Side-chain swaps in a minibinder against RidA

The binder covers a surface of the Actinomycetota enamine deaminase RidA made of a proline-rich loop, an arginine-rich helix with the loop that follows it, and a short stretch of strand. The structures and outcomes described here are all computed, not measured.

Target: MEPADLPPSPHTLVNPPELGPTPGFSHAVVPAPGRAVHLAGQIASGPGGTLVARDLPDQFGVALDNVVTALRACGGAPEHLVSLTIYTTDVPGYRSAAREIGRAYRARLGRHYPAMALLGVTDLFEPGALVELVGAAVIPDSGPGGTSA

Starting binder: MSFAAYLEDPGFRRVVEIADDVFEDRFGNDEAKIRKLFKLYQGAFEVYYMGEGGVDTDDDDAVRAYLQAELD

This is the structural model for those sequences.
């Protein structure tokens, strides 16, 4: 899977050394001025609303595609993500598949590392869902030709 | 999120040990350079978990070369 070629994020990624190393995430993100976008949780559902993948890394990839799709529908792009929270029913499976998940991540978000958490949960609402992603973004007010109106 | 949790993977531990060696070779035990060490840990994660650079992570010399370049 080819890596995403993203422009640099307009946001400031803040990683105080006293909180330890941050491979694959940031401790904090200070957004540029802009419009806040709060995304509903995304699972590996296809256009018909049913799961379209079975194993955890494939579900992660489709769920992340759905996050990006929802964000693009608001006029955003992946580098606008401020936070991404990962809920899984299978933390040991996530650790075992971390390389496949990392490649799926890189393909969609490249080297953009929002503020992130990974949490195990007893269950997810959709039967068969192994992962659910909750994102938030800020779409910056404007580039060179942009408008605030 | 936890760097320590990723160290349970022996392959990643080996790449992190290479990052430690690169850091020590460049800076010694200079604790003021902790941000450089953390940059190397980010590079280790990228090469091992994200496939960055297409590096064969079983090839210590290739991993070392990638991590050295991250400091430059």
């Amino acid at each position: 899977m080819e890596p995403a070629d993203l422009p640099p994020s307009p946001h400031t990624l803040v990683n105080p050394p006293e909180l330890g190393p941050t491979p694959g995430f940031s401790h904090a993100v200070v957004p540029a001025p802009g419009r806040a976008v709060h995304l509903a949780g995304q699972i590996a559902s296809g256009p018909g609303g049913t799961l379209v993948a079975r194993d955890l890394p494939d579900q992660f990839g489709v769920a992340l595609d759905n996050v990006v799709t929802a964000l693009r529908a608001c006029g955003g792009a992946p580098e606008h993500l401020v936070s991404l929270t990962i809920y899984t029913t299978d933390v040991p499976g996530y650790r075992s598949a971390a390389r496949e998940i990392g490649r799926a991540y890189r393909a969609r978000l490249g080297r953009h590392y929002p503020a992130m958490a990974l949490l195990g949960v007893t269950d997810l609402f959709e039967p068969g869902a192994l992962v659910e992603l909750v994102g938030a973004a800020v779409i910056p007010d404007s580039g060179p030709g942009g408008t605030s109106a | 999120m936890s760097f320590a949790a990723y160290l349970e993977d022996p392959g990643f531990r080996r790449v992190v040990e290479i990052a430690d060696d690169v850091f020590e070779d460049r800076f010694g035990n200079d604790e003021a350079k902790i941000r450089k060490l953390f940059k190397l840990y980010q590079g280790a994660f990228e090469v091992y978990y994200m496939g960055e650079g297409g590096v064969d992570t079983d090839d210590d010399d290739a991993v070392r070369a990638y991590l050295q370049a991250e400091l430059d």

The 72-residue binder lays its third helix across this surface, from the target's Pro17 to its Arg106. Each variant is built on the best design so far and compared with it.

1. Carrying phenylalanine 38 to tyrosine and glutamate 46 to aspartate, the modelled complex appears more stable. Tyr38 keeps the ring against the target's Pro17, Gly20 and Pro21, and adds a hydrogen bond to the Pro17 backbone. The shorter Asp46 preserves the salt bridge to the target's Arg111 and the hydrogen bond to its Tyr113. The binder's Gln42 also gains contacts with the proline-rich loop. The credit cannot be divided, and both swaps carry forward.

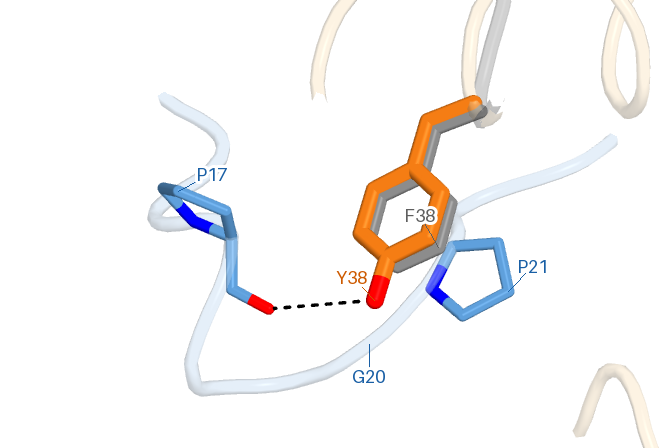
Phenylalanine 38 to tyrosine beside Pro17, Gly20 and Pro21, with the old side chain gray, the new one orange and target residues blue. Here and below, any dashes link polar atoms that lie close in one sampled model; the text counts only contacts that most of the models share.

2. For arginine 35 to valine, predicted binding is about the same. Valine gives up a hydrogen bond to the target's Asn15 backbone but still rests on its Pro17, so that bond seems dispensable. Arg35 stays.

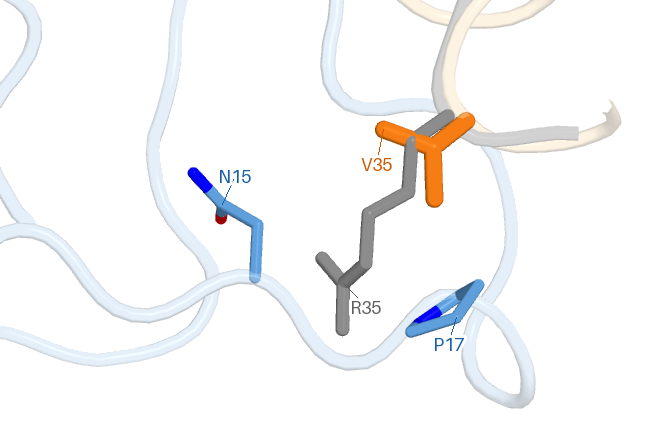
Arginine 35 to valine, with the target's Asn15 and Pro17.

3. Tyrosine 6 to phenylalanine with methionine 50 to leucine produces far weaker predicted binding, and the binder cannot be placed reliably. Tyr6 only grazed the target, whereas Met50 lay against its Gly102, Tyr105, Arg106 and Tyr113. This variant alone cannot tell us which swap is responsible.

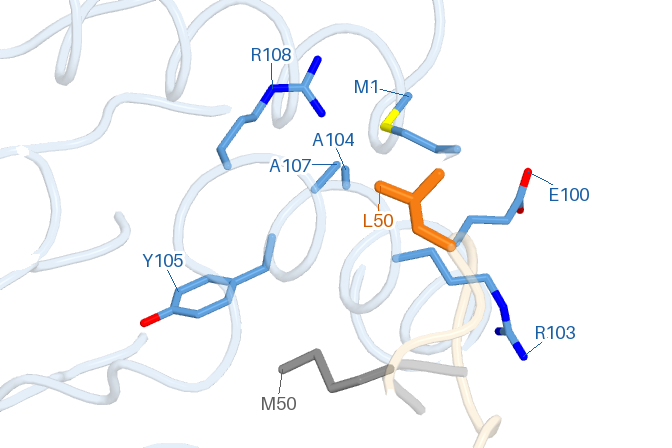
Methionine 50 to leucine, overlaid on the earlier pose, with target residues including Arg103, Ala104 and Tyr105.

4. The binder takes isoleucine 34 to methionine and tyrosine 66 to leucine, and a large predicted impairment follows. Met34 still touches the target's Pro17, while Leu66 loses Tyr66's faint contact with the target's Arg111. Such small contact changes do not explain the drop.

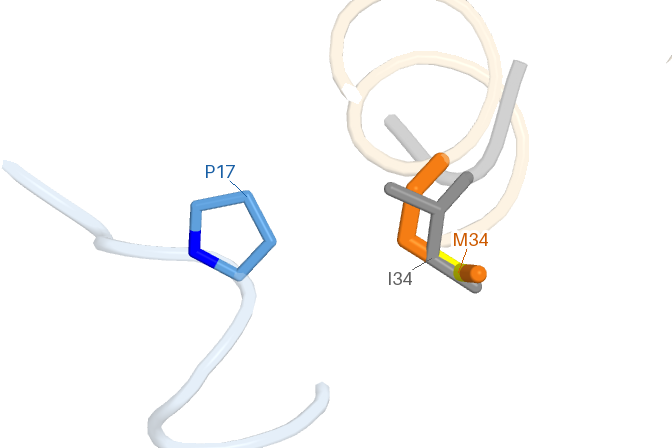
Isoleucine 34 to methionine, with the target's Pro17.

5. With glycine 51 to aspartate, the complex is predicted to be less stable. The glycine's backbone hydrogen-bonded to the target's Arg106; aspartate instead leans on the target's Arg103 without forming a salt bridge. An acid placed near arginines evidently need not pair with them.

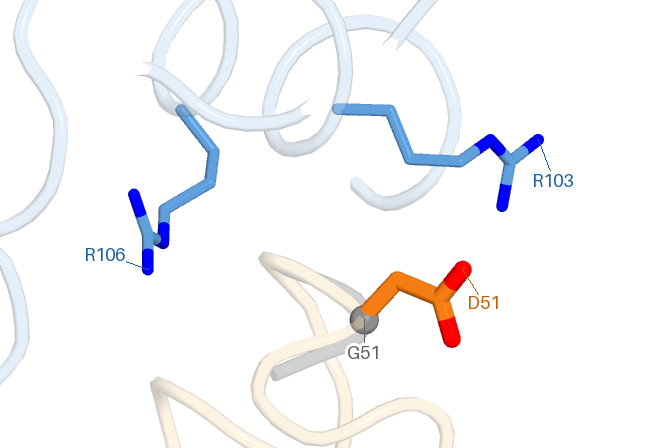
Glycine 51 to aspartate, with the target's Arg103 and Arg106.

6. For isoleucine 34 to leucine with threonine 57 to glutamate, the computed change in binding is a large decrease. Leu34 remains on the target's Pro17, and Glu57 turns threonine's hydrogen bond with the target's Arg99 into a salt bridge. The contacts offer no explanation, though both variants replacing Ile34 fare badly, so its branched shape may matter.

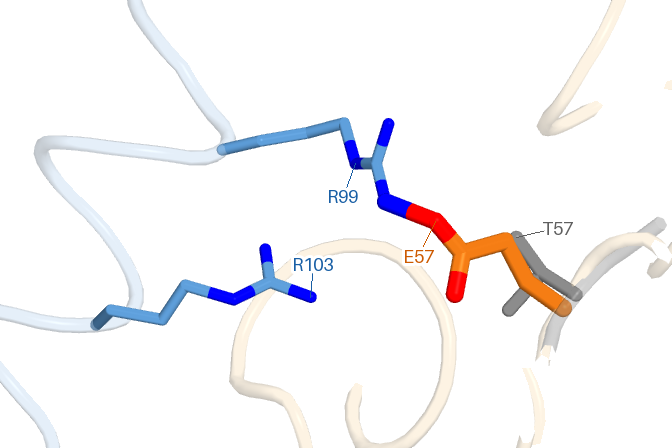
Threonine 57 to glutamate, with the target's Arg99 and Arg103.

7. What arginine 35 to lysine and glycine 51 to lysine produce is much weaker predicted binding. The binder shifts, and neither lysine holds a steady contact, ending the old interactions with the target's Asn15, Pro17 and Arg106. Repulsion between Lys51 and the target's arginines is plausible, but that swap is not isolated.

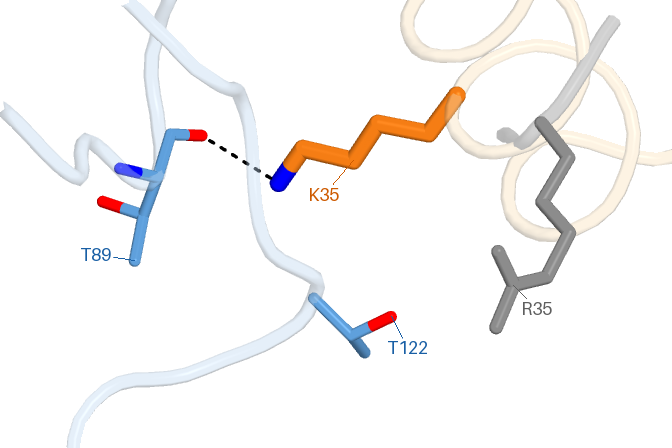
Arginine 35 to lysine, with the old binder overlaid on the new pose, near the target's Thr89 and Thr122.

8. The swap is glutamate 70 to tryptophan, and the predicted result is impaired binding. A salt bridge to the target's Arg111 gives way to ring packing, and the binder's Arg35 loses its bond to the target's Asn15. The bulky ring may suit this spot poorly, though the contacts do not settle the cause.

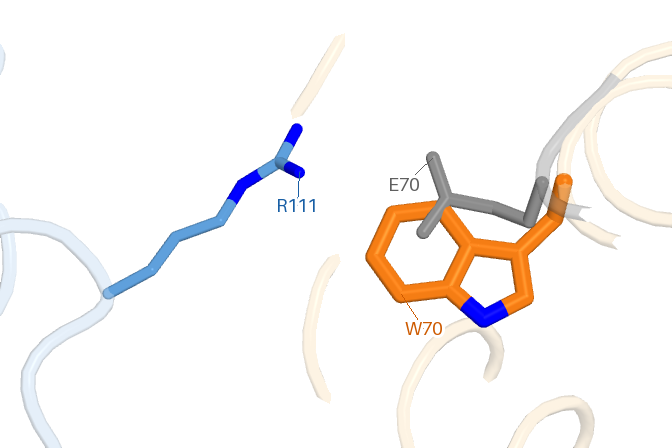
Glutamate 70 to tryptophan, with the target's Arg111.

9. Carrying glycine 51 to glutamine, the modelled complex appears about as stable as the best design so far. Gln51 trades the bond to the target's Arg106 for hydrogen bonds to its Arg103 and Arg99 backbone, while the binder's Arg35 and Thr57 lose theirs. There is apparently room for a neutral side chain here, but Gly51 stays.

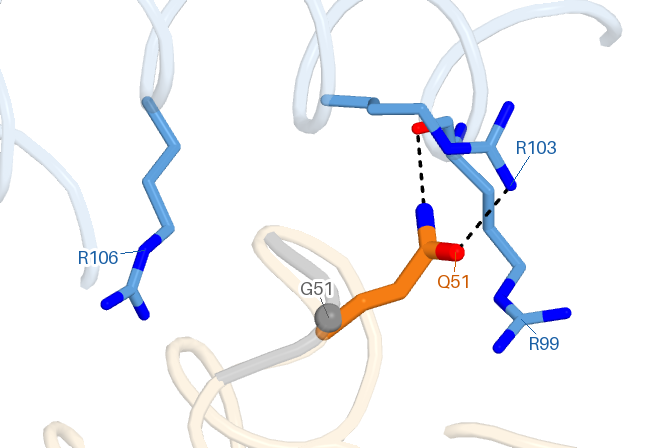
Glycine 51 to glutamine, with the target's Arg99, Arg103 and Arg106.

10. For methionine 50 to glycine with glutamate 70 to methionine, predicted binding falls sharply. Gly50 only brushes the target's helix and no longer reaches its Tyr105 or Tyr113. The binder's salt bridges from positions 70 and 46 to the target's Arg111 also vanish. New backbone hydrogen bonds to the target's Arg103 apparently cannot make up for the lost packing and charge pairing.

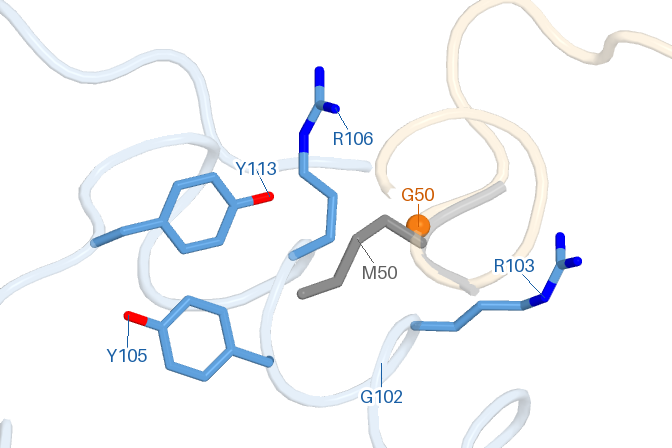
Methionine 50 to glycine, with the target's Gly102, Tyr105, Arg106 and Tyr113.

11. Glutamate 52 to tyrosine produces essentially unaltered predicted binding. The ring still lies against the target's Arg106 and Arg111, exchanging the Arg106 salt bridge for a hydrogen bond to the Arg111 backbone. The binder's Tyr66 also bonds to that Arg111. Charge seems optional at position 52, but the swap is not kept.

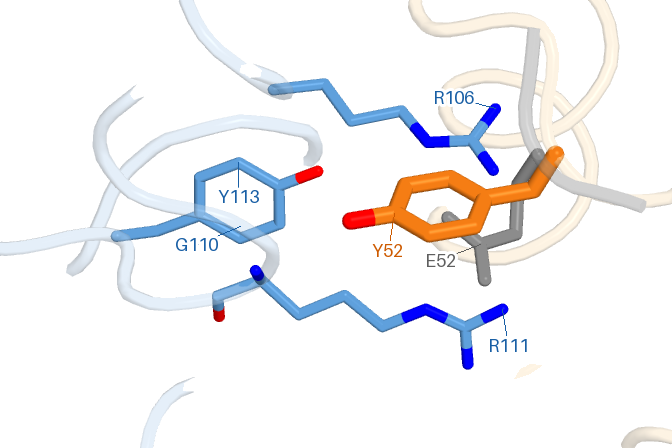
Glutamate 52 to tyrosine, with the target's Arg106, Arg111 and Tyr113.

12. The binder takes glutamine 42 to valine, and what follows is a large predicted impairment. Glutamine spanned the target's Pro23 and Tyr113 and hydrogen-bonded to its Gly24 backbone. Valine touches only the target's Thr22. Both the reach and the amide of glutamine probably matter here.

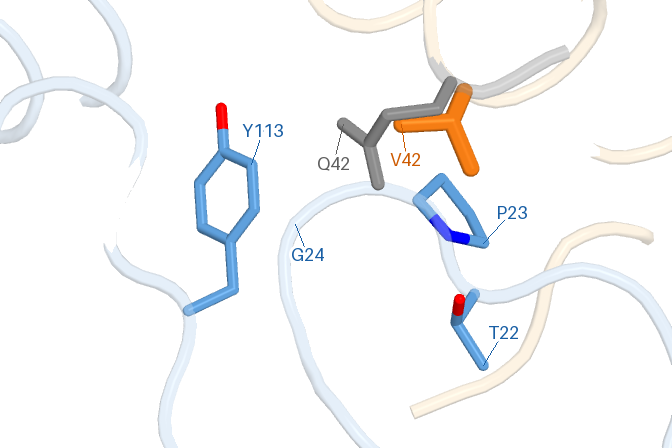
Glutamine 42 to valine, with the target's Thr22, Pro23, Gly24 and Tyr113.

13. With glutamate 52 to valine, the complex is predicted to be more stable. Valine keeps the packing on the target's Arg106 and Arg111, and the binder's Tyr48 backbone gains a hydrogen bond to the target's Arg103. This comes despite losing the salt bridges from binder positions 52 and 70. A compact nonpolar group may fit the arginines' aliphatic stems better than glutamate or tyrosine does. Val52 carries forward.

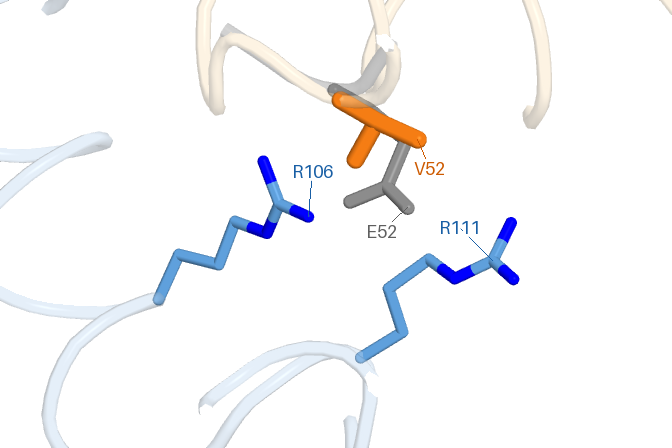
Glutamate 52 to valine, with the target's Arg106 and Arg111.

14. For methionine 1 to tyrosine with serine 2 to tyrosine, the computed change in binding is a decrease. Met1 nestled against the target's Phe25, Met116, Ala117 and Leu118, but Tyr1 finds no lasting contact. Tyr2, where serine only skimmed Phe25, takes over most of that patch and bonds to the Leu118 backbone, yet misses Met116. Flexible methionine may simply fit better.

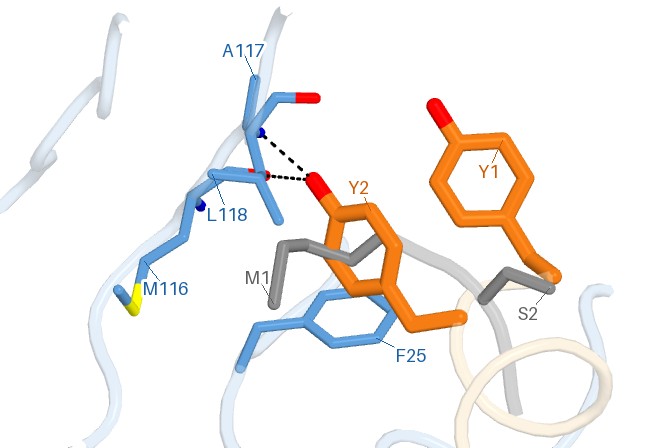
Methionine 1 and serine 2 to tyrosine, with the old binder overlaid on the new pose, beside the target's Phe25, Met116, Ala117 and Leu118.

15. Tyrosine 41 to aspartate with glutamine 42 to glutamate produces weaker predicted binding. Asp41 still touches the target's Pro21, though a carboxylate is usually a poorer partner for proline than an aromatic ring. Glu42 leaves the target's Pro23, Gly24 and Tyr113 to bond with its Thr22; unlike glutamine, it cannot donate a hydrogen bond to a backbone carbonyl. Either swap could be costly.

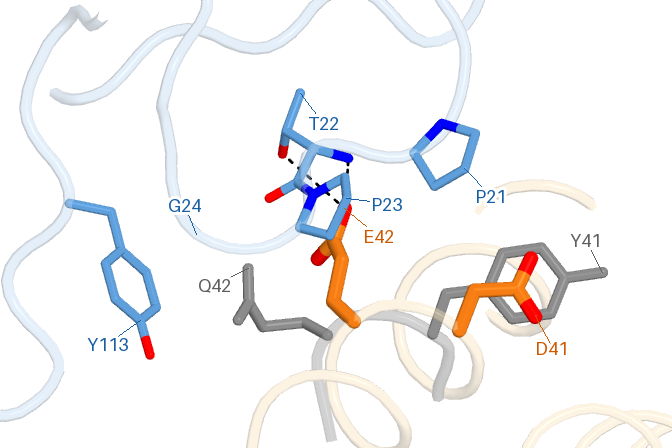
Tyrosine 41 to aspartate and glutamine 42 to glutamate, with the target's Pro21 through Gly24 and Tyr113.

16. The binder is changed by alanine 5 to proline and aspartate 46 to glutamine, and the prediction is impaired binding. Position 5 grazes the target's Arg95 either way. Gln46 keeps the hydrogen bond to the target's Tyr113 but loses the Arg111 salt bridge, and the binder's Tyr48 and Tyr49 lose their backbone bonds to the target's Arg103. The missing charge may be responsible, although proline could also disturb the first helix.

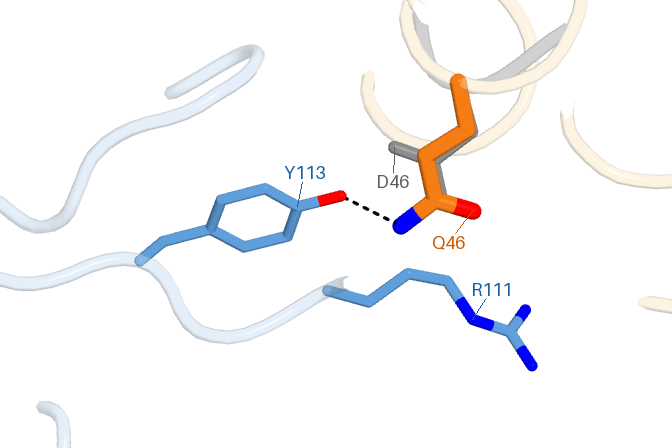
Aspartate 46 to glutamine, with the target's Arg111 and Tyr113.

17. Carrying glutamate 8 to aspartate and methionine 50 to leucine, the modelled complex appears about equally stable. Either acid just skims the target's Arg95. Leu50 loses the target's Tyr105 but keeps Gly102, Arg106 and Tyr113, and its backbone bonds to Arg106. That casts suspicion on the Tyr6 swap in variant 3, although the surrounding sequence differs. Neither swap is kept.

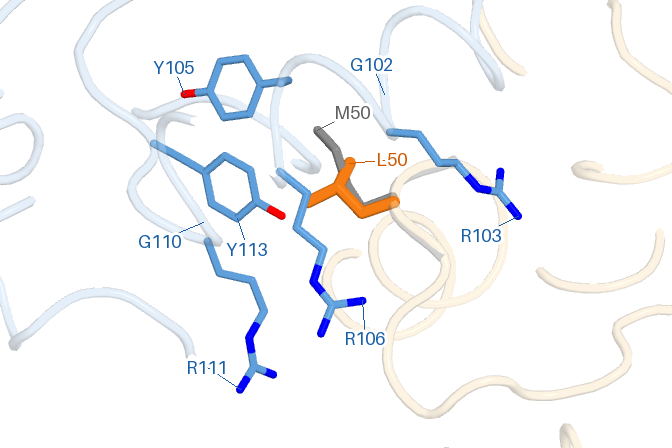
Methionine 50 to leucine, with the target's Gly102, Tyr105, Arg106 and Tyr113.

18. For tyrosine 48 to alanine with methionine 50 to alanine, predicted binding drops steeply, and no dependable binding position emerges. Tyr48 lay on the target's Arg99, and Met50 linked the target's helix to its Tyr113. Trimming both probably removes too much packing, though their shares are unknown.

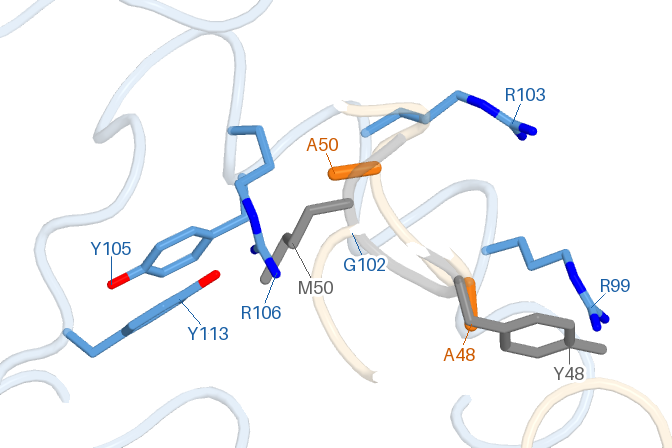
Tyrosine 48 and methionine 50 to alanine, with the target's Arg99, Gly102, Tyr105, Arg106 and Tyr113.

19. What methionine 1 to glycine and arginine 35 to serine produce is weaker predicted binding. Gly1 gives up the target's strand and merely grazes its Phe25. Ser35 hardly reaches the target's Pro17, and the binder's Tyr38 loses its bond there. Packing thins at both sites, so either may contribute.

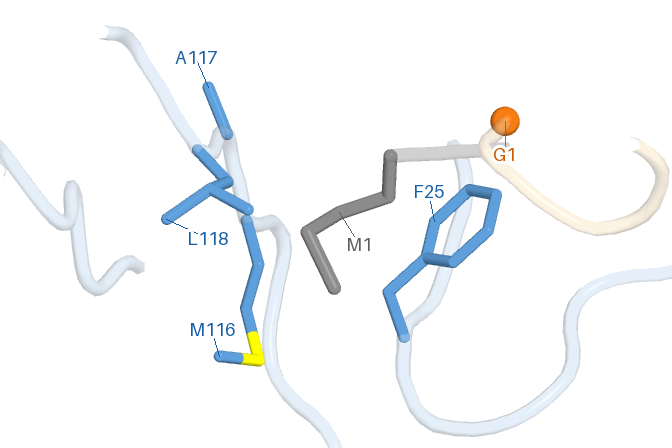
Methionine 1 to glycine, with the target's Phe25, Met116, Ala117 and Leu118.

The best design overall is variant 13, with Tyr38, Asp46 and Val52. Its interface is modelled with confidence, and it is predicted to bind far better than the starting design.

Final binder: MSFAAYLEDPGFRRVVEIADDVFEDRFGNDEAKIRKLYKLYQGAFDVYYMGVGGVDTDDDDAVRAYLQAELD

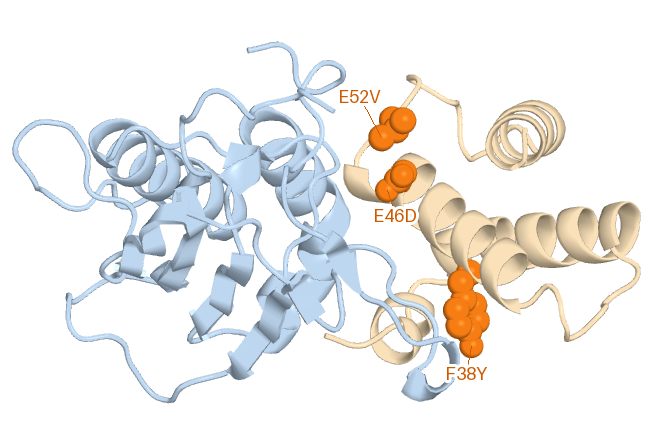
The final complex, with the target pale blue, the binder pale orange and the side chains that differ from the start as orange spheres.

Along the target's proline-rich loop, the predictions favor aromatic and nonpolar cover from the binder: isoleucine at 34 and tyrosines at 38 and 41, with the untested Phe3 and Phe45 alongside. Glutamine at 42 has the clearest individual support, bridging that loop and the target's Tyr113. Position 35 accepts arginine or valine, and methionine at 1 suits the patch around the target's Phe25 and Leu118.

On the arginine-rich side, the predictions favor an acid at binder position 46 facing the target's Arg111, tyrosine at 48, methionine or perhaps leucine at 50, glycine or glutamine at 51, and valine at 52. They argue against trimming the large packing residues, putting charge at 51 or tryptophan at 70, and, less certainly, disturbing Tyr6, Thr57 or Tyr66. For all its arginines, this surface appears to reward close fit more consistently than extra salt bridges.